The target is human Hikeshi, a protein that carries Hsp70 chaperones into the nucleus during heat stress. The site considered here is a patch of strands and loops that mixes nonpolar and acidic side chains, and the binder is a helical miniprotein of 119 residues.

Target sequence: MFGCLVAGRLVQTAAQQVAEDKFVFDLPDYESINHVVVFMLGTIPFPEGMGGSVYFSYPDSNGMPVWQLLGFVTNGKPSAIFKISGLKSGEGSQHPFGAMNIVRTPSVAQIGISVELLDSMAQQTPVGNAAVSSVDSFTQFTQKMLDNFYNFASSFAVSQAQMTPSPSEMFIPANVVLKWYENFQRRLAQNPLFW

Starting binder: TPYAKAMLLRWKAILYRKQGDLEKAIELLEEALRLNPKDPYAYLSLGKIYFRLGELEKAKEAFERAIEINPDSPLAWYMLARLYEEMGDTEEALKVLEEAYELAPENEEIKKELERLEK

The two are predicted to dock like this:
């Protein structure tokens, strides 16, 4: 459904679902992170009239979670980059993660995604310096990288280890992911703007 | 993909629930559960709808099914505690709320409810 990317780390695509409409990504060693990309995987859109409010949570000096609204993702804007380097000591925001708050350790922050009505989201105000740009070059790079990966992997979709009887399901050989990763790294090293 | 369709149906049900069309929401959740019978979030949604309708036994069954599938969800335990309070069974509400507290001991909402019930 959703993905979460931090520069220099593997893409996370398996959000922890904590409610029927809420998803969480863990960010270990969050103090070293300056930017986070949140995006939709594109296979399951939001229902019409709904979107995702994106939150950042970190433990304060007492170990209590502080939640901050970063911004939004929608079917019309399915990815966004958020600057979090200035938020690690900021004020909290109102947030919908009350009874399902799962802060594991003081060194782990979280990205929370709450699926909400677009009308409700329109009344929310993100923290002022979190949204770097939904259309800057880093957002475009991240979106194109994800599209490139998905299109490459889909062209080889075969995996017997996770086989199902459904003829509509596709499988990917495990080494395809590694081949893609190596090719992408090589191209990026040759031309950081090749995308 | 049956699981992807089940997730879409559950989200449509959440939309209808938030809009107040509870009957349509139930219909969609039941269809989602036919495609994925072990979706704890479909049961959680059903429980919330039945609770709002005042169908407390159906709400209890739905929350218990969500917990059976995913016992590590503090929200499902918390919702069951809220249900027991509505039924007037404070003893069971406290027992279940303590389960939610053990799963999420720093949750302010759970702490507040524990303090209120323990008086």
């Amino acid at each position: 459904m959703f993905g979460c990317l931090v520069a220099g780390r593997l893409v996370q695509t398996a959000a922890q679902q904590v409610a029927e409409d809420k998803f969480v990504f863990d960010l270990p060693d969050y103090e070293s992170i300056n930017h986070v990309v949140v995006f939709m995987l594109g296979t399951i859109p939001f229902p019409e009239g709904m979107g995702g409010s994106v939150y950042f949570s970190y433990p304060d000096s007492n170990g209590m979670p502080v939640w901050q609204l970063l911004g939004f993702v929608t079917n019309g804007k399915p990815s966004a980059i958020f600057k979090i380097s200035g938020l690690k000591s900021g004020e909290g925001s109102q947030h919908p993660f009350g009874a399902m708050n799962i802060v594991r350790t003081p060194s782990v922050a979280q990205i929370g995604i709450s699926v909400e009505l677009l009308d409700s989201m329109a009344q929310q105000t993100p923290v002022g310096n979190a949204a770097v740009s939904s259309v800057d070059s880093f957002t475009q790079f991240t979106q194109k990288m994800l599209d490139n990966f998905y299109n490459f992997a889909s062209s080889f979709a075969v995996s017997q280890a996770q086989m199902t009887p459904s003829p509509s399901e596709m499988f990917i050989p495990a080494n395809v992911v590694l081949k893609w990763y190596e090719n992408f790294q090589r191209r990026l090293a040759q031309n950081p703007l090749f995308w | 993909t049956p699981y992807a369709k089940a997730m879409l149906l559950r989200w449509k049900a959440i939309l209808y629930r938030k809009q107040g069309d509870l009957e349509k929401a139930i219909e969609l959740l039941e269809e989602a559960l036919r495609l994925n019978p072990k979706d704890p979030y479909a049961y959680l949604s059903l429980g919330k709808i039945y609770f709002r309708l005042g169908e407390l036994e159906k709400a209890k069954e739905a929350f218990e099914r969500a917990i059976e599938i995913n016992p590590d969800s503090p929200l499902a335990w918390y919702m069951l505690a809220r249900l027991y309070e509505e039924m007037g069974d404070t003893e069971e509400a406290l027992k279940v709320l303590e389960e939610a507290y053990e799963l999420a001991p720093e949750n302010e909402e759970i702490k507040k409810e524990l303090e209120r019930l323990e008086k």

All structures and binding effects described here are predictions, not measurements.

At the start, the binder's Trp11, in helix 1, lies against target Met1, Phe23, Pro47 and Val115. In helix 3, binder Tyr41 hydrogen-bonds to the backbone of target Gln17, and binder Lys48 pairs with target Glu20. Each step mutates the template, meaning the best design so far.

## Step 1

Leucine 28 and phenylalanine 51 both change to lysine, and methionine 79 to arginine. The predicted interaction gains strength over the starting design, making this variant the template.

In helix 5, Met79 has no stable partner, whereas Arg79 forms a salt bridge with target Glu20, which loses its bridge to binder Arg17. Neither position 28 nor 51 engages the target. The new charge pair is a plausible cause, although the mutations are not tested separately.

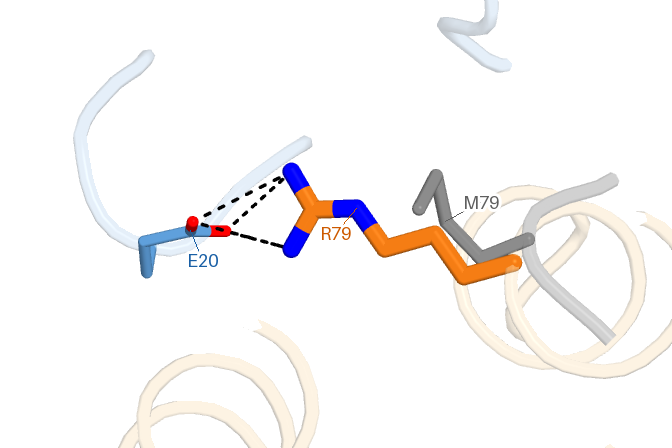
Methionine 79 to arginine beside target Glu20, with the old side chain gray, the new one orange and the target blue. Here and below, any dashes link polar atoms that lie close in one sampled model; a bond that most other predictions lack is treated as absent in the text.

## Step 2

Leucine 53 changes to lysine, and methionine 87 and valine 96 both to glutamate. This binder is predicted to match the template, which stays.

None of these positions holds the target before or after, which may explain why added charges are tolerated.

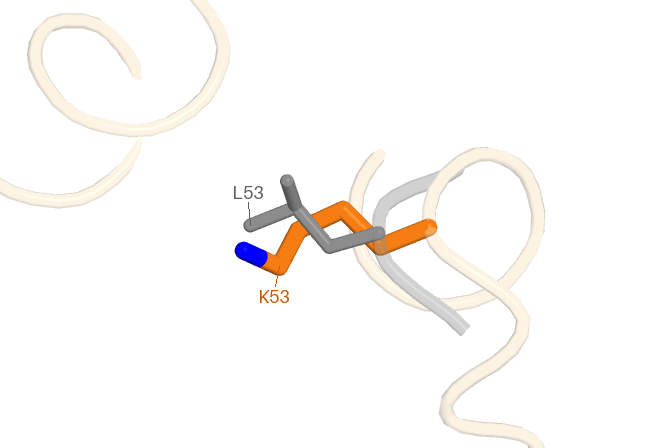
Leucine 53 to lysine, with no target residue near enough to draw.

## Step 3

Alanine 4 changes to valine and lysine 12 to arginine. Computationally, the variant binds comparably to the template and is set aside.

Both larger helix 1 residues make less contact: position 4 lets go of target Ile44, and position 12 now only grazes target Pro47.

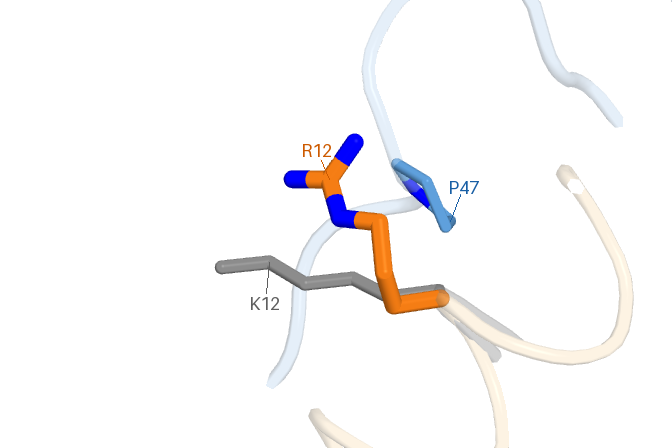
Lysine 12 to arginine near target Pro47.

## Step 4

Leucine 8 and arginine 10 both change to methionine. In the prediction, this form performs far better than the template and replaces it.

Position 8 shifts from target Ile44 to Pro45, while binder Trp11 picks up Ile44. Position 10 gives up a hydrogen bond to the backbone of target Glu20 and merely brushes that residue. Flexible, uncharged methionines may let helix 1 settle against the nonpolar loop, but the contacts do not fully explain so large a gain, and neither mutation can claim it alone.

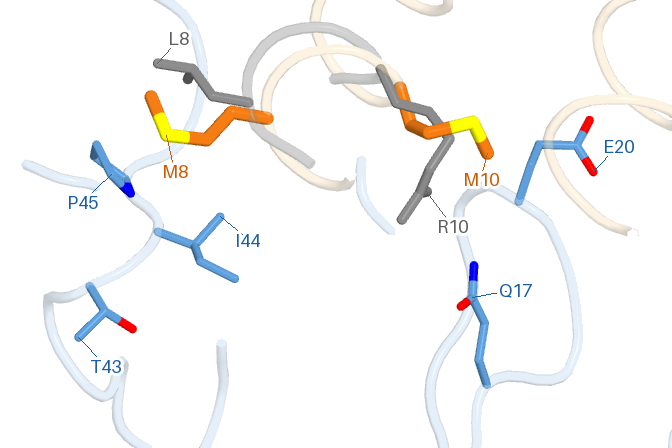
Leucine 8 and arginine 10 to methionine, with target Glu20, Ile44 and Pro45.

## Step 5

Alanine 4 changes to valine, lysine 12 to arginine and valine 96 to alanine. The mutant is predicted to be affinity-neutral and is not kept.

Positions 4 and 12 loosen on target Ile44 and Pro47, and position 96 remains uninvolved. New salt bridges from binder Arg17 and Lys18 to the target's acidic Glu20–Asp21 stretch may compensate.

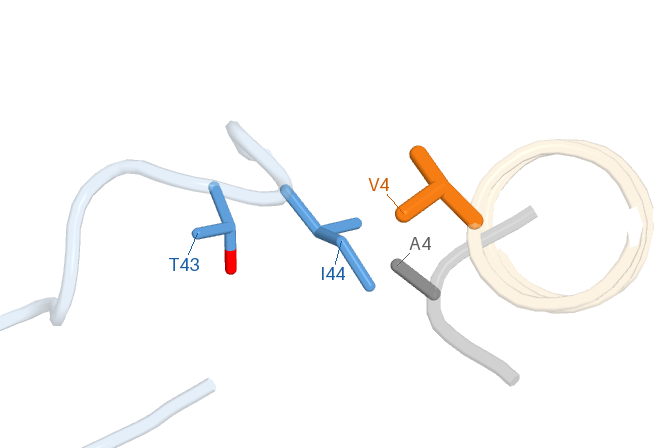
Alanine 4 to valine near target Thr43 and Ile44.

## Step 6

Lysine 12 changes to arginine, valine 96 to alanine and alanine 104 to aspartate. The modelled interaction keeps the strength of the template, which stands.

Arg12 rests on target Pro47 just as lysine does, a conservative exchange of long, positive side chains. Binder positions 96 and 104 have no lasting partner in either form.

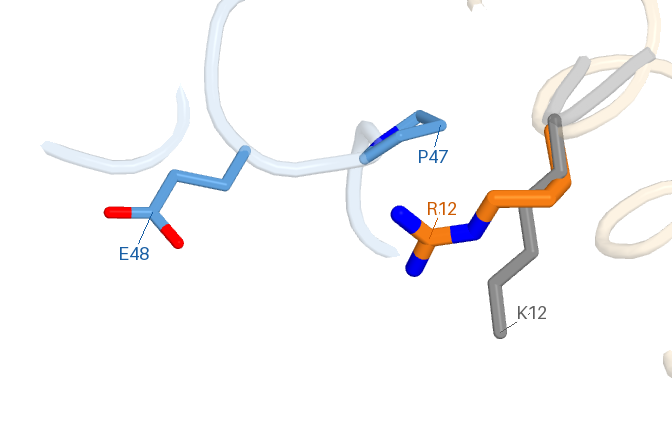
Lysine 12 to arginine beside target Pro47 and Glu48.

## Step 7

Tyrosine 3 and lysine 5 both change to arginine, and arginine 65 to lysine. This binder is predicted to outbind the template slightly and takes its place.

These positions, in helices 1 and 4, make no consistent contact before or after, so the interface offers no explanation.

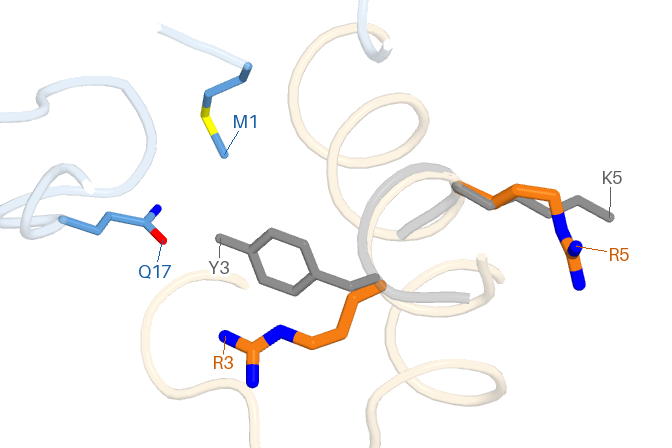
Tyrosine 3 and lysine 5 to arginine, with target Met1 and Gln17.

## Step 8

Lysine 12 changes to arginine, serine 45 to asparagine and lysine 95 to glutamate. Computed binding is comparable to the template's, so nothing carries forward.

In helix 3, the longer Asn45 lies against target Glu20, which serine hardly reaches. Position 12 eases away from target Pro47, and position 95 stays outside the interface.

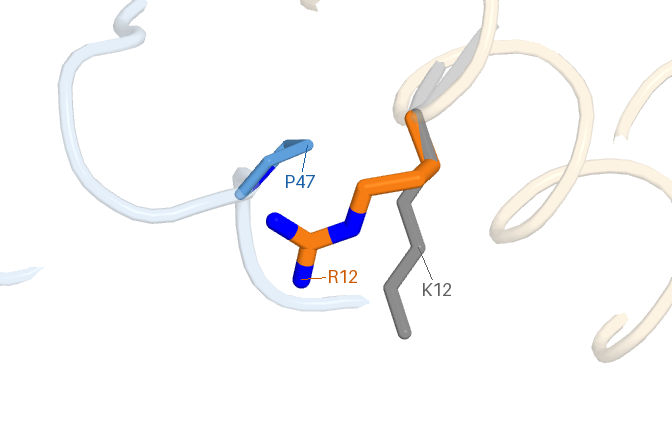
Lysine 12 to arginine next to target Pro47.

## Step 9

Serine 45 changes to asparagine alone. This form is expected to perform on a par with the template and is not adopted.

Asn45 again makes fuller contact with target Glu20. That glutamate already has positive partners, so a neutral amide may have little to add.

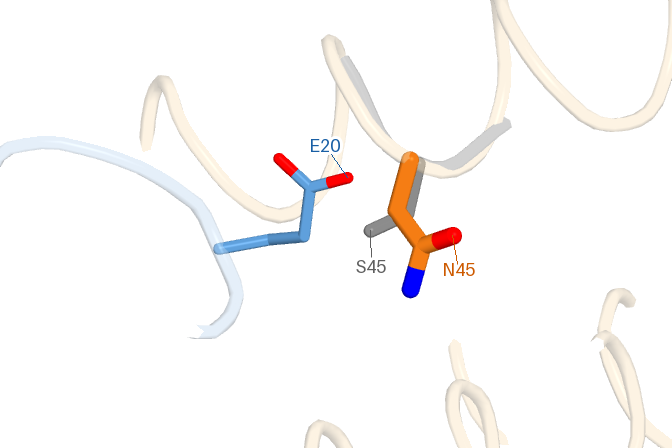
Serine 45 to asparagine beside target Glu20.

## Step 10

Tyrosine 41 changes to threonine and glutamate 106 to valine. The prediction classes this mutant as affinity-reducing, and the template stays.

Tyr41 spans target Gln17, Val18, Ala19 and Glu20. Threonine also has a hydroxyl but is much shorter, and it loses both the Gln17 backbone hydrogen bond and the Val18 contact. Loop position 106 goes from skimming target Met64 to leaning on target Arg104. Losing tyrosine is the likelier cause, though valine may contribute.

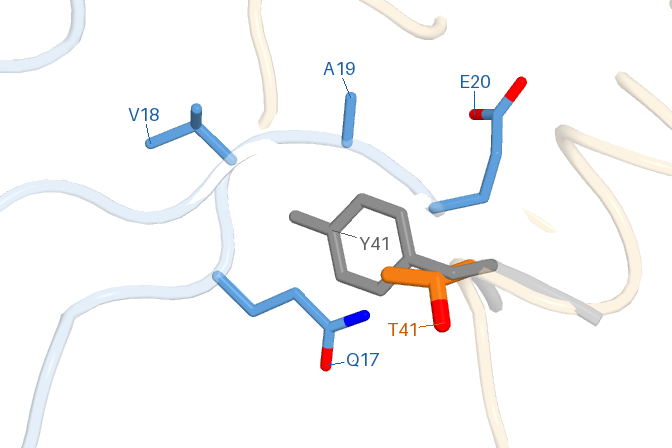
Tyrosine 41 to threonine against target Gln17 through Glu20.

## Step 11

Alanine 4 changes to valine alone. The predicted interaction is as strong as the template's, and alanine is retained.

Either side chain meets target Ile44, so valine's extra methyl groups apparently bring no net benefit.

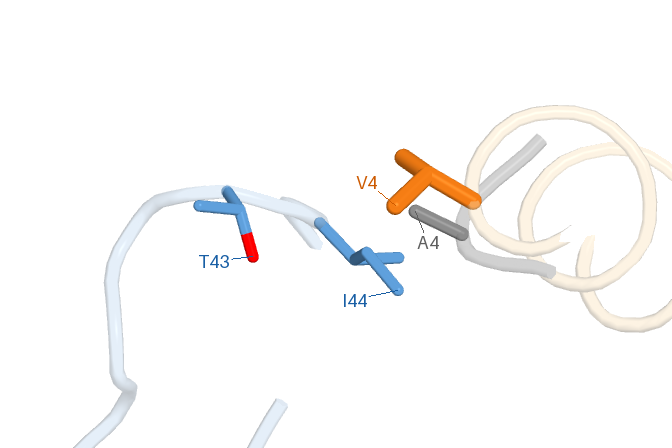
Alanine 4 to valine beside target Thr43 and Ile44.

## Step 12

Glutamine 19 changes to arginine, glutamate 31 to lysine and alanine 104 to aspartate. In the model, this binder slightly outbinds the template and succeeds it.

All three positions begin without a stable partner. Now binder Asp104 forms a salt bridge with target Arg104, binder Arg19 brushes target Glu48 and Gly49, and Lys31 remains free. The bridge may help, but the same aspartate forms none in step 6.

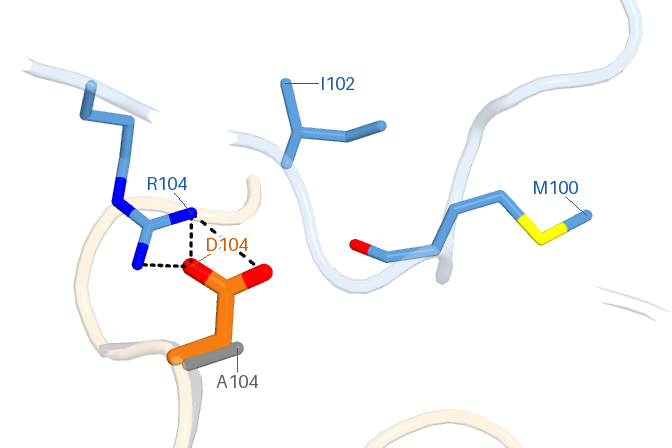
Alanine 104 to aspartate near target Met100, Ile102 and Arg104.

## Step 13

Lysine 12 changes to valine and tyrosine 41 to leucine. Computationally, the variant binds far less favorably than the template and is dropped.

Leucine has no hydroxyl and, like threonine, loses the hydrogen bond to target Gln17 and the contact with Val18. The shorter Val12 scarcely reaches target Pro47, and binder Arg79 loses its bridge to target Glu20. Together with step 10, this points to tyrosine's reach and hydroxyl, although neither step isolates position 41.

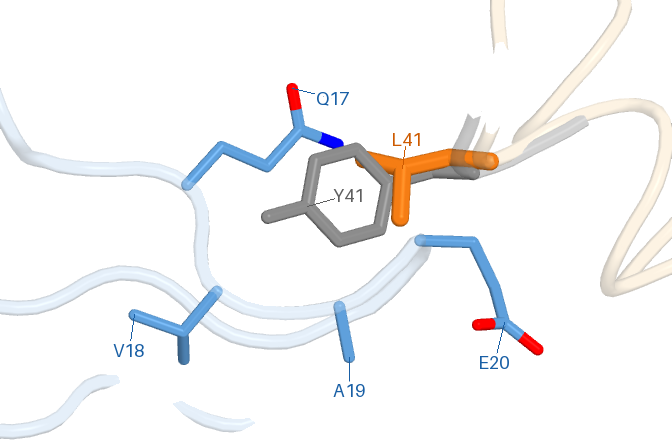
Tyrosine 41 to leucine against target Gln17 through Glu20.

## Step 14

Alanine 4 changes to valine on the current template. This form's predicted performance is level with the template's, so it is passed over.

Contact with target Ile44 persists, while target Pro47 trades binder Lys12 for Leu15, apparently an even exchange.

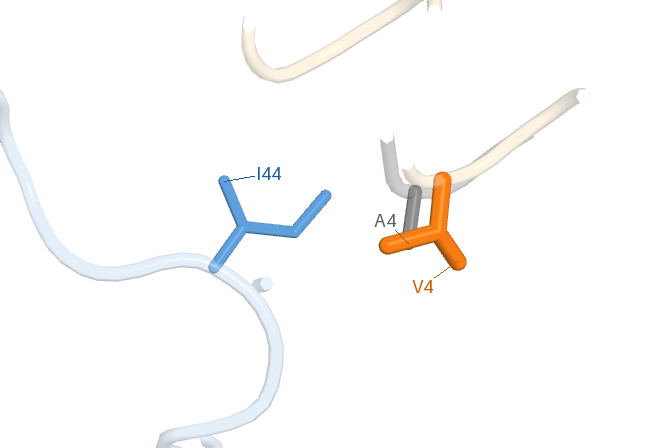
Alanine 4 to valine next to target Ile44.

## Step 15

Serine 45 changes to asparagine, lysine 95 to glutamate and aspartate 104 back to alanine. The mutant is computed to be affinity-neutral, leaving the template unchanged.

Position 45 still only grazes target Glu20, and position 95 remains free. The salt bridges from binder Asp104 and Arg79 both disappear, suggesting that neither is essential.

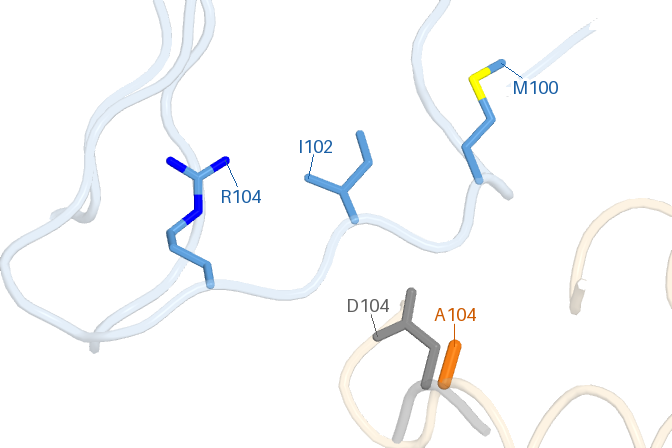
Aspartate 104 to alanine near target Met100, Ile102 and Arg104.

## Step 16

Alanine 4 changes to valine, lysine 12 to arginine and serine 45 to asparagine. The modelled interaction keeps its strength, and the template remains.

Val4 retains target Ile44, Arg12 loosens on target Pro47, and Asn45 closes on target Glu20. Combining these small shifts reveals no hidden benefit.

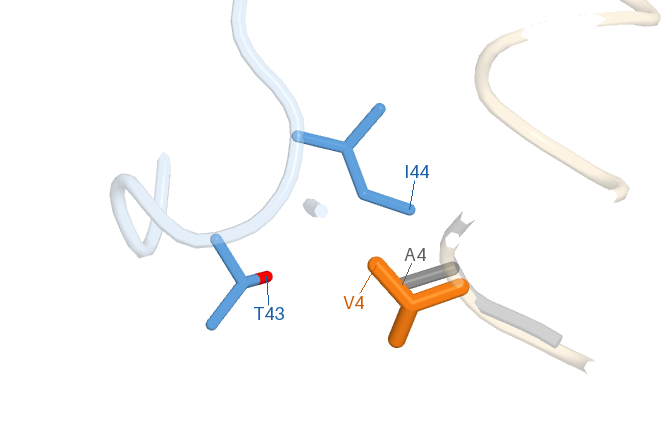
Alanine 4 to valine with target Thr43 and Ile44.

## Step 17

Serine 45 changes to asparagine and aspartate 104 to alanine. This binder is expected to match the template and is not carried forward.

Asn45 settles against target Glu20, while Ala104 only skims target Asn101. The Asp104 and Arg79 bridges vanish again, perhaps offset by new ones from binder Arg17 and Arg19 to target Glu20 and Asp119, respectively.

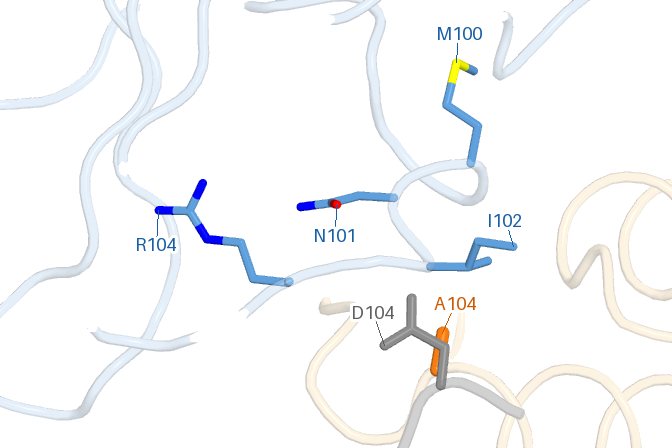
Aspartate 104 to alanine beside target Asn101 and Arg104.

## The final design

The best design comes from step 12 and also carries the mutations of steps 1, 4 and 7. It is predicted to bind far better than the start, with moderate confidence in the modelled interface.

Final binder: TPRARAMMLMWKAILYRKRGDLEKAIEKLEKALRLNPKDPYAYLSLGKIYKRLGELEKAKEAFEKAIEINPDSPLAWYRLARLYEEMGDTEEALKVLEEAYELDPENEEIKKELERLEK

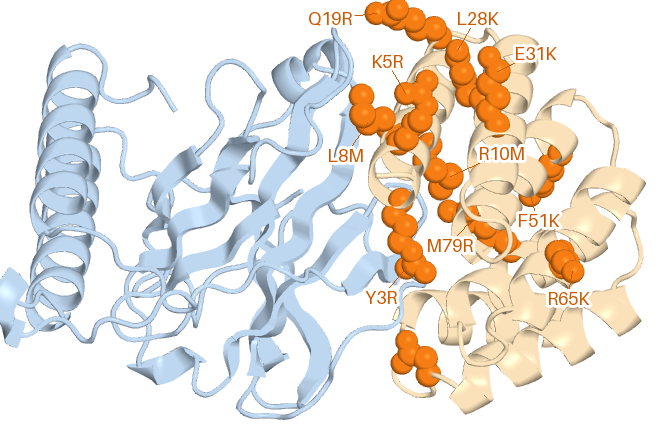
The final complex, with the target pale blue, the binder pale orange and side chains that differ from the start as orange spheres.

The predictions favor a nonpolar face on helix 1. The large aromatic Trp11 sits among target Met1, Phe2, Phe23, Ile44 through Pro47, and Val115, supported by binder Met7, Ile14 and Leu15. Methionines at binder positions 8 and 10 are favored as a pair, perhaps indirectly. In helix 5, binder Leu75 and Tyr78 cover target Met100 and Ala99.

They also favor complementary charges: binder Lys48 and Arg79 at target Glu20, and binder Asp104 and Glu106 at target Arg104, though the bridges from positions 79 and 104 appear dispensable. Extra bulk at binder positions 4, 12 and 45 brings no predicted gain. Finally, the predictions favor keeping tyrosine at position 41 and avoiding shorter side chains that cannot hydrogen-bond to the backbone of target Gln17.